# Designing a minibinder against an NADPH-dependent FMN reductase-like protein

The target is an NADPH-dependent FMN reductase-like domain-containing protein from Eubacteriales.

Target sequence: MKITLIHGQNHKGSTYHIARMTAEKISDNIDEFFLPRDLSDGCSGCAACLYKGREHCPHSEKVGIIFDSMLSSDVIVIGSPNYVMGMTSHLKGFFEHIFTAWIGHRPEEGLLSKIAVVVSTGAILGTKGVTKSMAKQMFYLGIPKVYKLPFEVMAASWEGVDDKKKEQIAIKIDKTACKIKAKKGNTSPGIKYKFIFLMLRSFHKKNDLALFAVDKKYWTDKKWLGNERPWKHTK

Starting binder: SIQEEIREALEELKELFEEKIEFLKKNGDRRSARRLERMLEFLERAANLLMSQLDKEDLEMVLKELERLIKKERRKFRRRKRRRR

Modelled complex:
């Protein structure tokens, strides 16, 4: 089982430790990335990826290294501390760089059988909102099962977290890892994703807009305007 | 017609979800009840929109997915009711 582990920050605080522990409880085979260390450039909105293809993004090499790791992995673990009631700007920037993999553009079939874990830590409140936002990104990328691990740790450092709190976190991590190991290979998109797909299929069949020409060609080449469906190879 | 079959499936789903929502509220699980309310609202609006825009082949897929969901949710509800006994 291969894991892609993405940290939304460079420093190794509570979010880092919890995300790393989660990945390690699932598998030893981990590709680990830190943002901004491994991708520091934000999306400029040039739309080259939309009009020409993702390889035309000025940052496509560094983005591609991370995204290709996701595509080759069974499980994706993503952590972000609660920064001003949201995920880090660097993690949001990464999601912006890969938006063309959303169902609305050129979804990647390989994502429709994966599992994601989204982790957030904060001092007092807000981590449920952060993991909800991260899970929304996973849904539009087509990942059918997303586990959310929001924690309020009440400390400035991992070492400062109360031992009883650490034990509760460890129990939650263990339970989540067990569920993931049991679920590998048995995920597929739900009715919401499939209904959105059918709407977009109808849109592409009826429209020939320049803004979506690359998308429509991709859907056509995949035969999704005909009888093929991106989830046909999932359970 | 396929549209009428979809409307019948939506009505069956609505009846099932309303029963589940009432059960969840009676047992103090308001979070799960709200989640089902939002899901029902989405599915009704999405299915109506799809019926107005899709050809027969895609509407057969809509019906199949609704029927699949009804079976899944009915099985889950029967299990949940047994747990409370």
């Amino acid at each position: 089982m291969k894991i892609t582990l993405i940290h939304g920050q460079n420093h190794k605080g509570s979010t880092y430790h919890i995300a790393r522990m989660t990945a390690e409880k699932i598998s030893d085979n981990i590709d680990e990335f830190f943002l901004p260390r491994d991708l520091s450039d934000g999306c400029s909105g040039c739309a080259a990826c939309l009009y020409k293809g993702r390889e035309h993004c000025p940052h496509s090499e560094k983005v591609g290294i991370i995204f290709d790791s996701m595509l080759s992995s069974d499980v994706i673990v993503i952590g972000s501390p609660n920064y001003v009631m949201g995920m880090t700007s660097h993690l949001k920037g990464f999601f912006e760089h890969i938006f063309t993999a959303w169902i609305g553009h050129r979804p990647e079939e390989g994502l429709l059988s994966k599992i994601a874990v989204v982790v957030s830590t904060g001092a007092i409140l807000g981590t449920k909102g952060v993991t909800k936002s991260m899970a929304k990104q996973m849904f539009y990328l087509g990942i059918p099962k997303v586990y959310k691990l929001p924690f309020e740790v009440m400390a400035a450092s991992w070492e400062g977290v109360d031992d009883k709190k650490k034990e509760q976190i460890a129990i939650k991590i263990d339970k989540t890892a067990c569920k993931i190991k049991a679920k590998k290979g048995n995920t597929s998109p739900g009715i919401k994703y499939k209904f959105i797909f059918l709407m977009l299929r109808s849109f592409h069949k009826k429209n020939d807009l320049a803004l979506f020409a690359v998308d429509k060609k991709y859907w056509t080449d995949k035969k999704w305007l005909g009888n093929e469906r991106p989830w046909k190879h999932t359970k | 017609s396929i549209q009428e079959e979809i409307r019948e499936a939506l009505e069956e789903l609505k009846e099932l979800f309303e029963e589940k929502i009432e059960f969840l509220k009676k047992n103090g699980d308001r979070r799960s009840a709200r989640r089902l309310e939002r899901m029902l609202e989405f599915l009704e609006r999405a299915a109506n929109l799809l019926m107005s825009q899709l050809d027969k082949e895609d509407l057969e897929m809509v019906l199949k997915e609704l029927e699949r969901l009804i079976k899944k949710e009915r099985r889950k509800f029967r299990r949940r009711k047994r747990r409370r006994r």

Every structure and binding outcome here comes from computation rather than experiment.

## Helix 2 and the adjoining loop

Trial 1 evaluates p.Phe42Glu + p.Asp55Tyr. This binder is predicted to bind more weakly than the current lead, the starting design. In helix 2, Phe42 rests against target Lys192, whereas glutamate finds no lasting partner despite its complementary charge. In the loop, Tyr55 trades a salt bridge to target Lys205 for a glancing contact with target Lys206. Either loss could account for the decline.

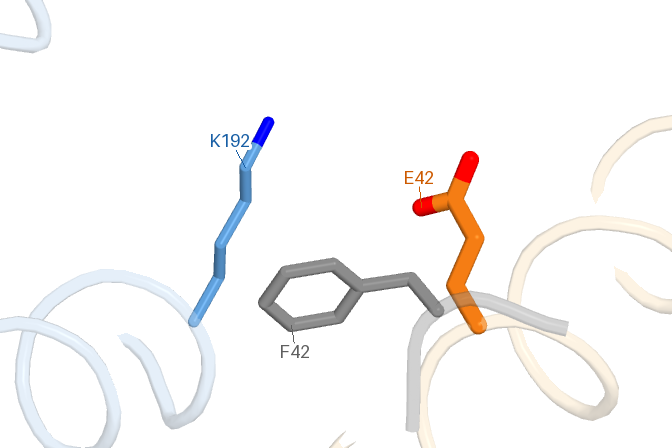
Binder edit p.Phe42Glu beside target Lys192, with the old side chain gray, the new one orange and target residues blue, as in all close-ups. Dashes in these pictures mark polar contacts in a single prediction; the text counts only contacts that most of the models share.

In trial 2, the modelled interaction of the p.Met39Trp + p.Gln53Tyr + p.Asp58His variant loses much of the current lead's strength. Position 39 only grazes target Ile191 with either side chain. Tyr53 lies against target Lys206 without the former backbone hydrogen bond. In helix 3, His58 touches target Arg201 but lacks the aspartate's salt bridges to that residue and target Arg229, a plausible cost that is not isolated here.

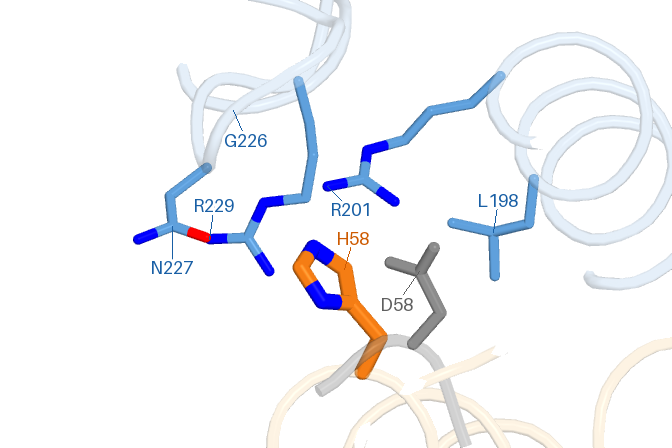
Binder edit p.Asp58His with target Leu198, Arg201, Gly226, Asn227 and Arg229.

In trial 3, p.Leu50Glu is predicted to be a strongly affinity-reducing change. Leu50, in helix 2, covers target Phe195, Leu198 and Met199. Glutamate holds none of these contacts, and the binder's Gln53 hydrogen bond also disappears. This single edit suggests that the greasy patch cannot compensate a carboxylate for giving up its water.

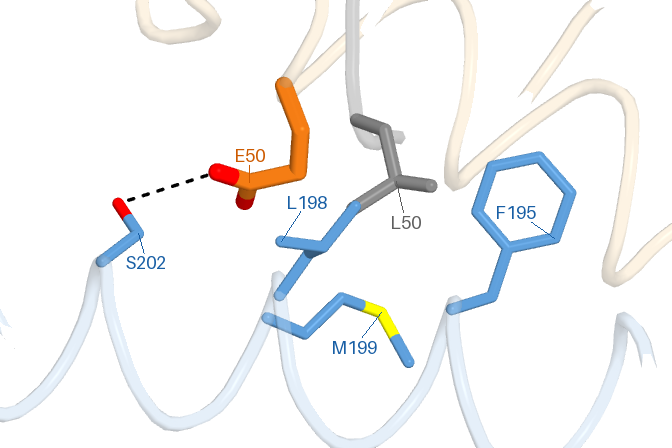
Binder edit p.Leu50Glu with target Phe195, Leu198, Met199 and Ser202.

## Side chains of helices 2 and 3

In trial 4, p.Asp58Tyr + p.Glu65Ser seems, by prediction, to diminish affinity sharply. In the current lead, these helix 3 acids pair with the target's basic residues: Asp58 with Arg201 and Arg229, and Glu65 with Lys194. Glu65 also leans on target Ile191. Removing both charges plausibly weakens anchoring, but the variant cannot be placed reliably, so its contacts are unknown.

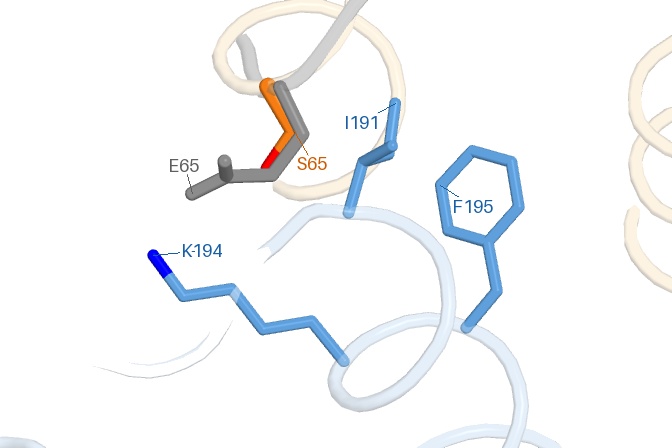
Binder edit p.Glu65Ser, overlaid on the earlier design's pose, with target Ile191, Lys194 and Phe195.

As far as predicted binding goes, trial 5's p.Phe42Trp + p.Leu43Gly + p.Leu50Tyr is highly detrimental. Again the binder's placement is uncertain. Glycine removes the side chain that meets target Ile191 and Phe195 and may loosen helix 2, while the larger rings at 42 and 50 may fit poorly. These effects cannot be separated.

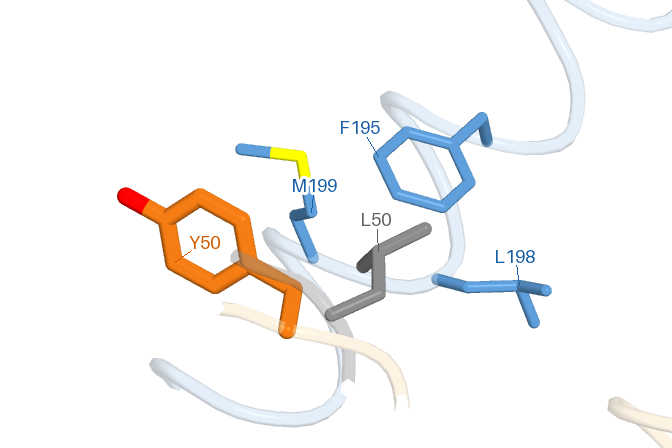
Binder edit p.Leu50Tyr with target Phe195, Leu198 and Met199.

Trial 6 evaluates p.Glu8Ala + p.Gln53Glu + p.Glu57Ser. This binder is predicted to bind more strongly than the current lead and replaces it. Glu53, late in helix 2, exchanges a backbone hydrogen bond to target Lys206 for a salt bridge and adds a hydrogen bond to target Ser202. The binder's Phe42 and Ala46 also reach target Met199. Neither Ala8 in helix 1 nor Ser57 in helix 3 holds a steady contact, so the new charge pair is an attractive explanation, though unproven.

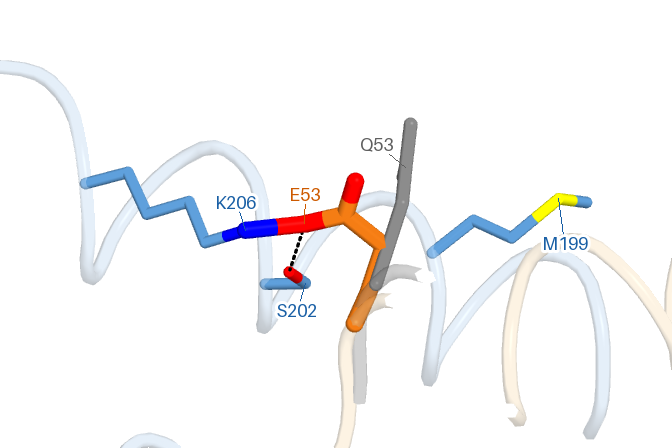
Binder edit p.Gln53Glu with target Met199, Ser202 and Lys206.

In trial 7, the p.Leu69Thr variant keeps roughly the computed binding strength of the current lead and is not retained. Both leucine and threonine at this helix 3 position touch target Ile191. Threonine's methyl group may supply enough nonpolar surface there.

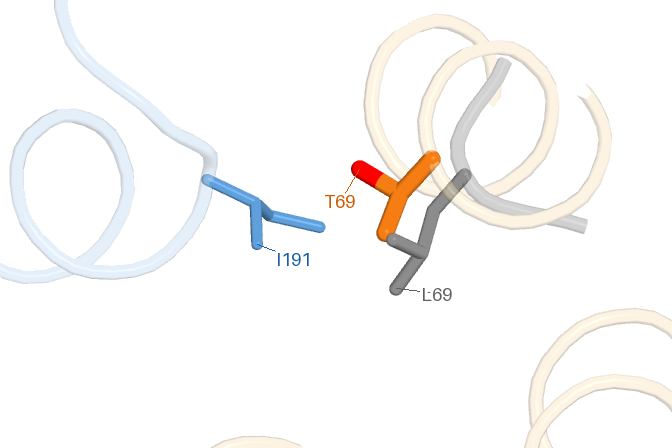
Binder edit p.Leu69Thr with target Ile191.

In trial 8, p.Phe42Leu + p.Val62Arg is modelled as a strongly affinity-reducing change. In the current lead, Phe42 spans target Lys192, Phe195, Ile196 and Met199, and Val62 in helix 3 meets target Phe195. The variant adopts a different pose in which neither replacement keeps a stable contact. Leucine may cover too little surface, and arginine probably suits poorly a hydrophobic spot ringed by positive charge.

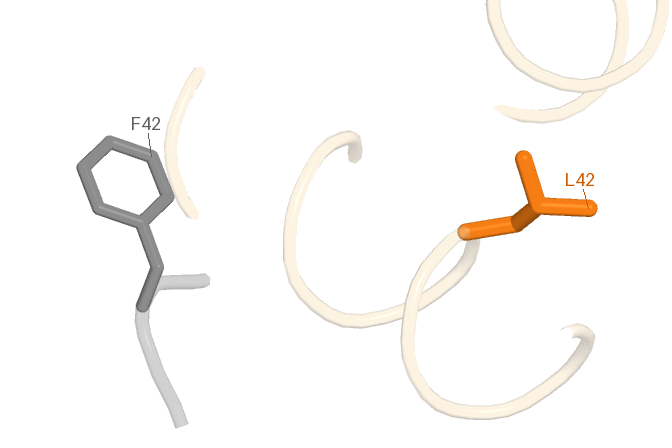
Binder edit p.Phe42Leu, with the old binder laid onto the new pose and no target residue near enough to draw.

## The loop and the start of helix 3

In trial 9, p.Asp55Ile + p.Met61Phe seems to leave predicted affinity intact, and the current lead stays. Asp55 only brushes target Lys205 in this design, so little is given up when isoleucine makes no contact. Phe61 preserves methionine's contacts with target Leu198 and Trp231 and adds target Lys194, without evident benefit.

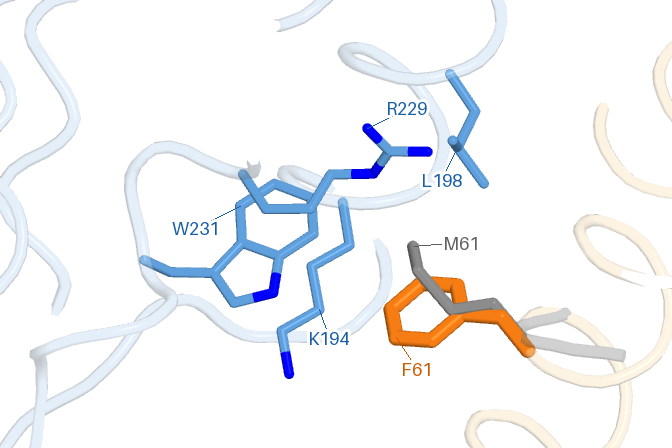
Binder edit p.Met61Phe with target Lys194, Leu198, Arg229 and Trp231.

For modelled binding, trial 10's p.Asp55Glu is neutral and is set aside. The longer acid has no steady partner, in place of aspartate's faint contact with target Lys205. Extra reach alone does not secure a salt bridge from this loop.

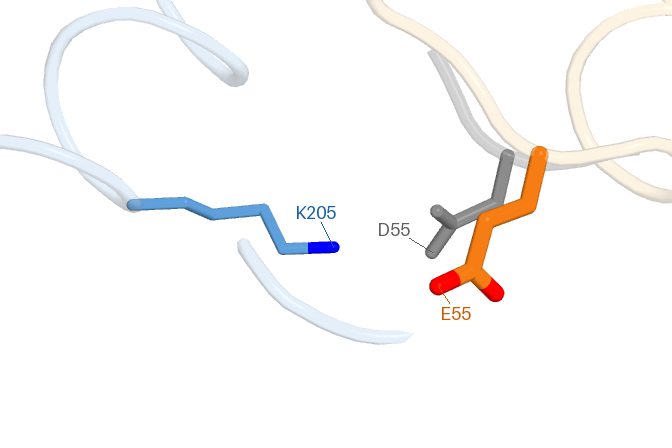
Binder edit p.Asp55Glu with target Lys205.

Trial 11 evaluates p.Met61Ile. This binder is expected to bind more strongly than the current lead and takes its place. Isoleucine keeps the contacts with target Leu198 and Trp231 and adds target Arg229. Nearby, the binder's Asp58 settles against target Leu198 and Arg201, and its Asp55 gains a salt bridge to the same arginine. The compact, branched side chain may let this region seat more closely than methionine or phenylalanine does.

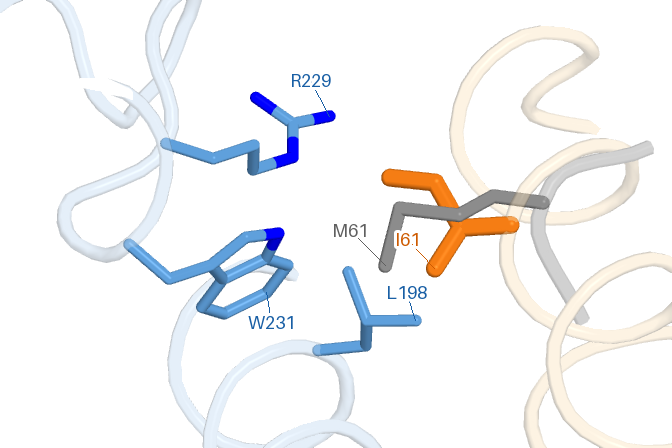
Binder edit p.Met61Ile with target Leu198, Arg229 and Trp231.

## Acidic positions across the binder

In trial 12, the computed interaction of the p.Glu44Met variant loses strength against the current lead. Neither side chain at this helix 2 position engages the target steadily. The binder's Asp58 loses its packing against target Arg201, while its Leu54 gains target Leu198. These indirect shifts do not clearly explain the result.

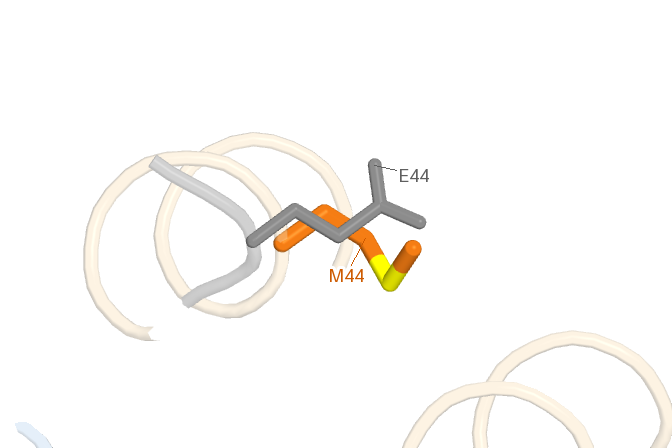
Binder edit p.Glu44Met, with no target residue near enough to draw.

In trial 13, p.Glu53Gln + p.Asp58Gln is an affinity-reducing change in the prediction. Gln53 still hydrogen-bonds to target Ser202, and Gln58 forms a hydrogen bond to target Arg229. However, the salt bridges from both positions vanish, as do those from the binder's Asp55 to target Arg201 and Lys205. Neutral amides appear to be incomplete substitutes for acids along this basic surface.

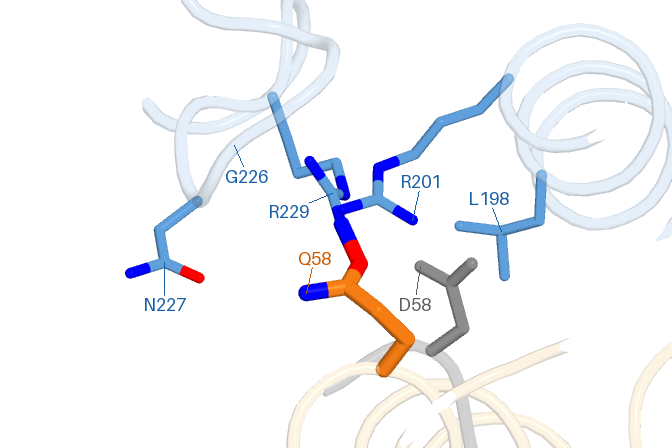
Binder edit p.Asp58Gln with target Leu198, Arg201, Gly226, Asn227 and Arg229.

In trial 14, p.Phe42Leu + p.Asp55Asn + p.Glu65Gln seems to diminish modelled affinity greatly. The pose shifts: Leu42 holds none of phenylalanine's contacts, and the binder's Leu43 leaves target Ile191 and Phe195. Asn55 swaps its salt bridges for a hydrogen bond to target Asn227, while Gln65 touches target Phe195 and no longer pairs with target Lys194. Both variants carrying Leu42 move and fare badly, which casts suspicion on it, although each has other edits.

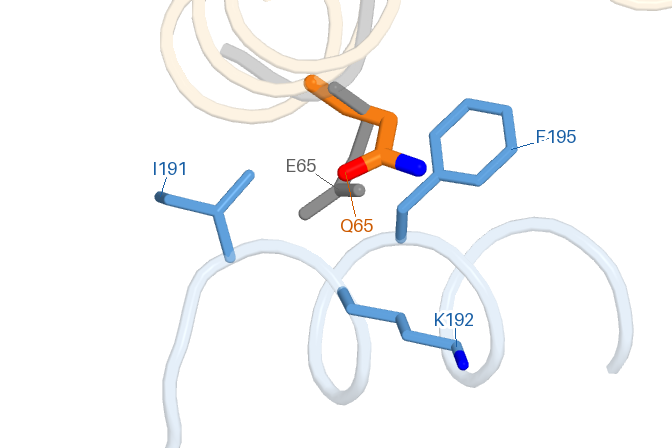
Binder edit p.Glu65Gln, with the old binder laid onto the new pose, beside target Ile191, Lys192 and Phe195.

## The end of helix 2 and the outer surface

Where predicted binding is concerned, trial 15's p.Leu49Phe + p.Leu54Gly is beneficial, and the variant becomes the current lead. Phe49 meets target Met199 as leucine does, and aromatic rings often pair well with methionine sulfur. Loop position 54 has no steady contact before or after, but glycine may ease the turn. The binder's Met39 gains target Lys192, while its Glu53 loses the hydrogen bond to target Ser202. The contacts do not settle which edit helps.

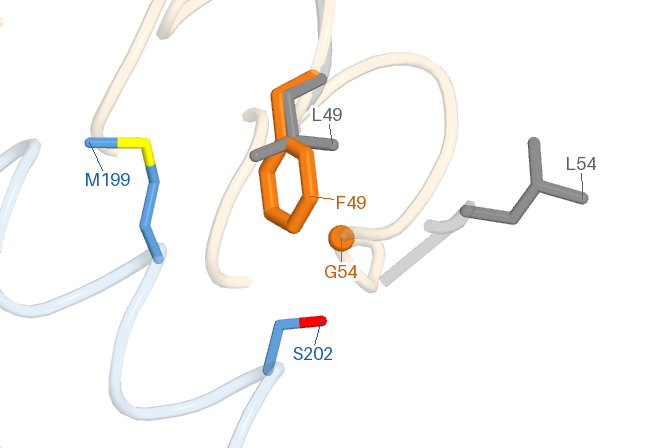
Binder edits p.Leu49Phe + p.Leu54Gly with target Met199 and Ser202.

Trial 16 evaluates p.Glu22Ala + p.Ser32Thr + p.Leu36Ile. This binder is predicted to bind about as strongly as the current lead and is not kept. Position 22 in helix 1 and positions 32 and 36 in helix 2 make no sustained target contact in either design, consistent with the unchanged outcome.

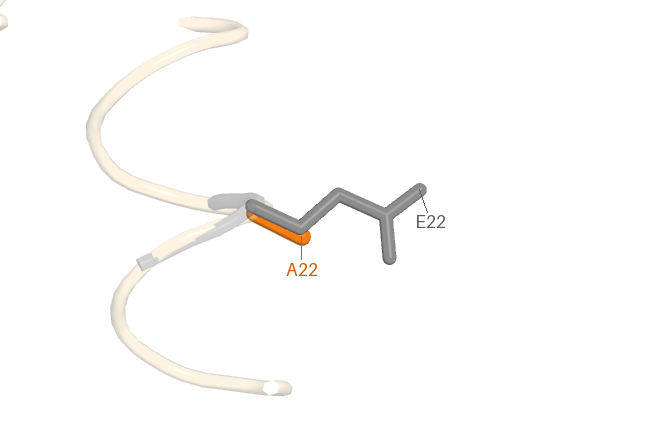
Binder edit p.Glu22Ala, with no target residue near enough to draw.

## The whole interface

The best design comes from trial 15 and carries p.Glu8Ala + p.Leu49Phe + p.Gln53Glu + p.Leu54Gly + p.Glu57Ser + p.Met61Ile. It is predicted to bind far better than the starting binder, with a confidently modelled interface.

Final binder: SIQEEIRAALEELKELFEEKIEFLKKNGDRRSARRLERMLEFLERAANFLMSEGDKSDLEIVLKELERLIKKERRKFRRRKRRRR

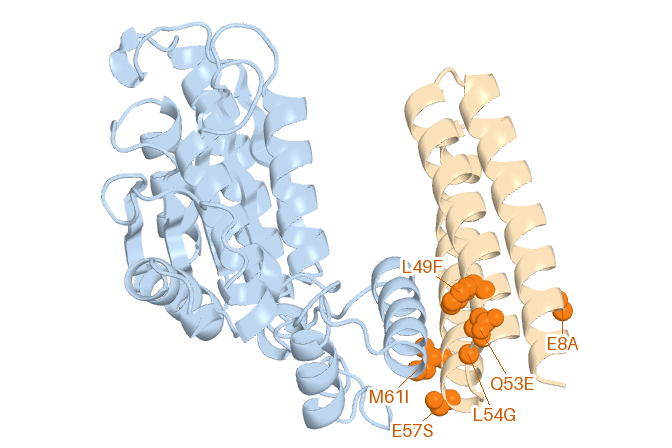
The final complex, with the target pale blue, the binder pale orange and side chains that differ from the start shown as orange spheres.

The predictions favor a nonpolar face laid over target Ile191, Phe195, Leu198 and Met199. On the binder, this means a broad ring at Phe42, aliphatic side chains at Leu43, Leu50, Val62 and Leu66, and a branched Ile61 reaching target Trp231. Phe49 is favored in combination with Gly54, and position 69 tolerates threonine.

Around that face, the models favor acids opposite the target's positive charges: Glu53 for Lys206, Asp58 for Arg201 and Arg229, and Glu65 for Lys194. Binder Asp55 pairs with target Arg201 and Lys205 in the final design, though it is replaceable when barely engaged. Binder Ser57 adds a hydrogen bond to target Arg229.

The clearest thing to avoid is a carboxylate at binder position 50. Combined edits also argue against replacing Phe42, putting arginine at 62 or neutralizing the acids at 53, 58 and 65. Even residues without direct contacts deserve care, since methionine at binder position 44 lowers predicted affinity.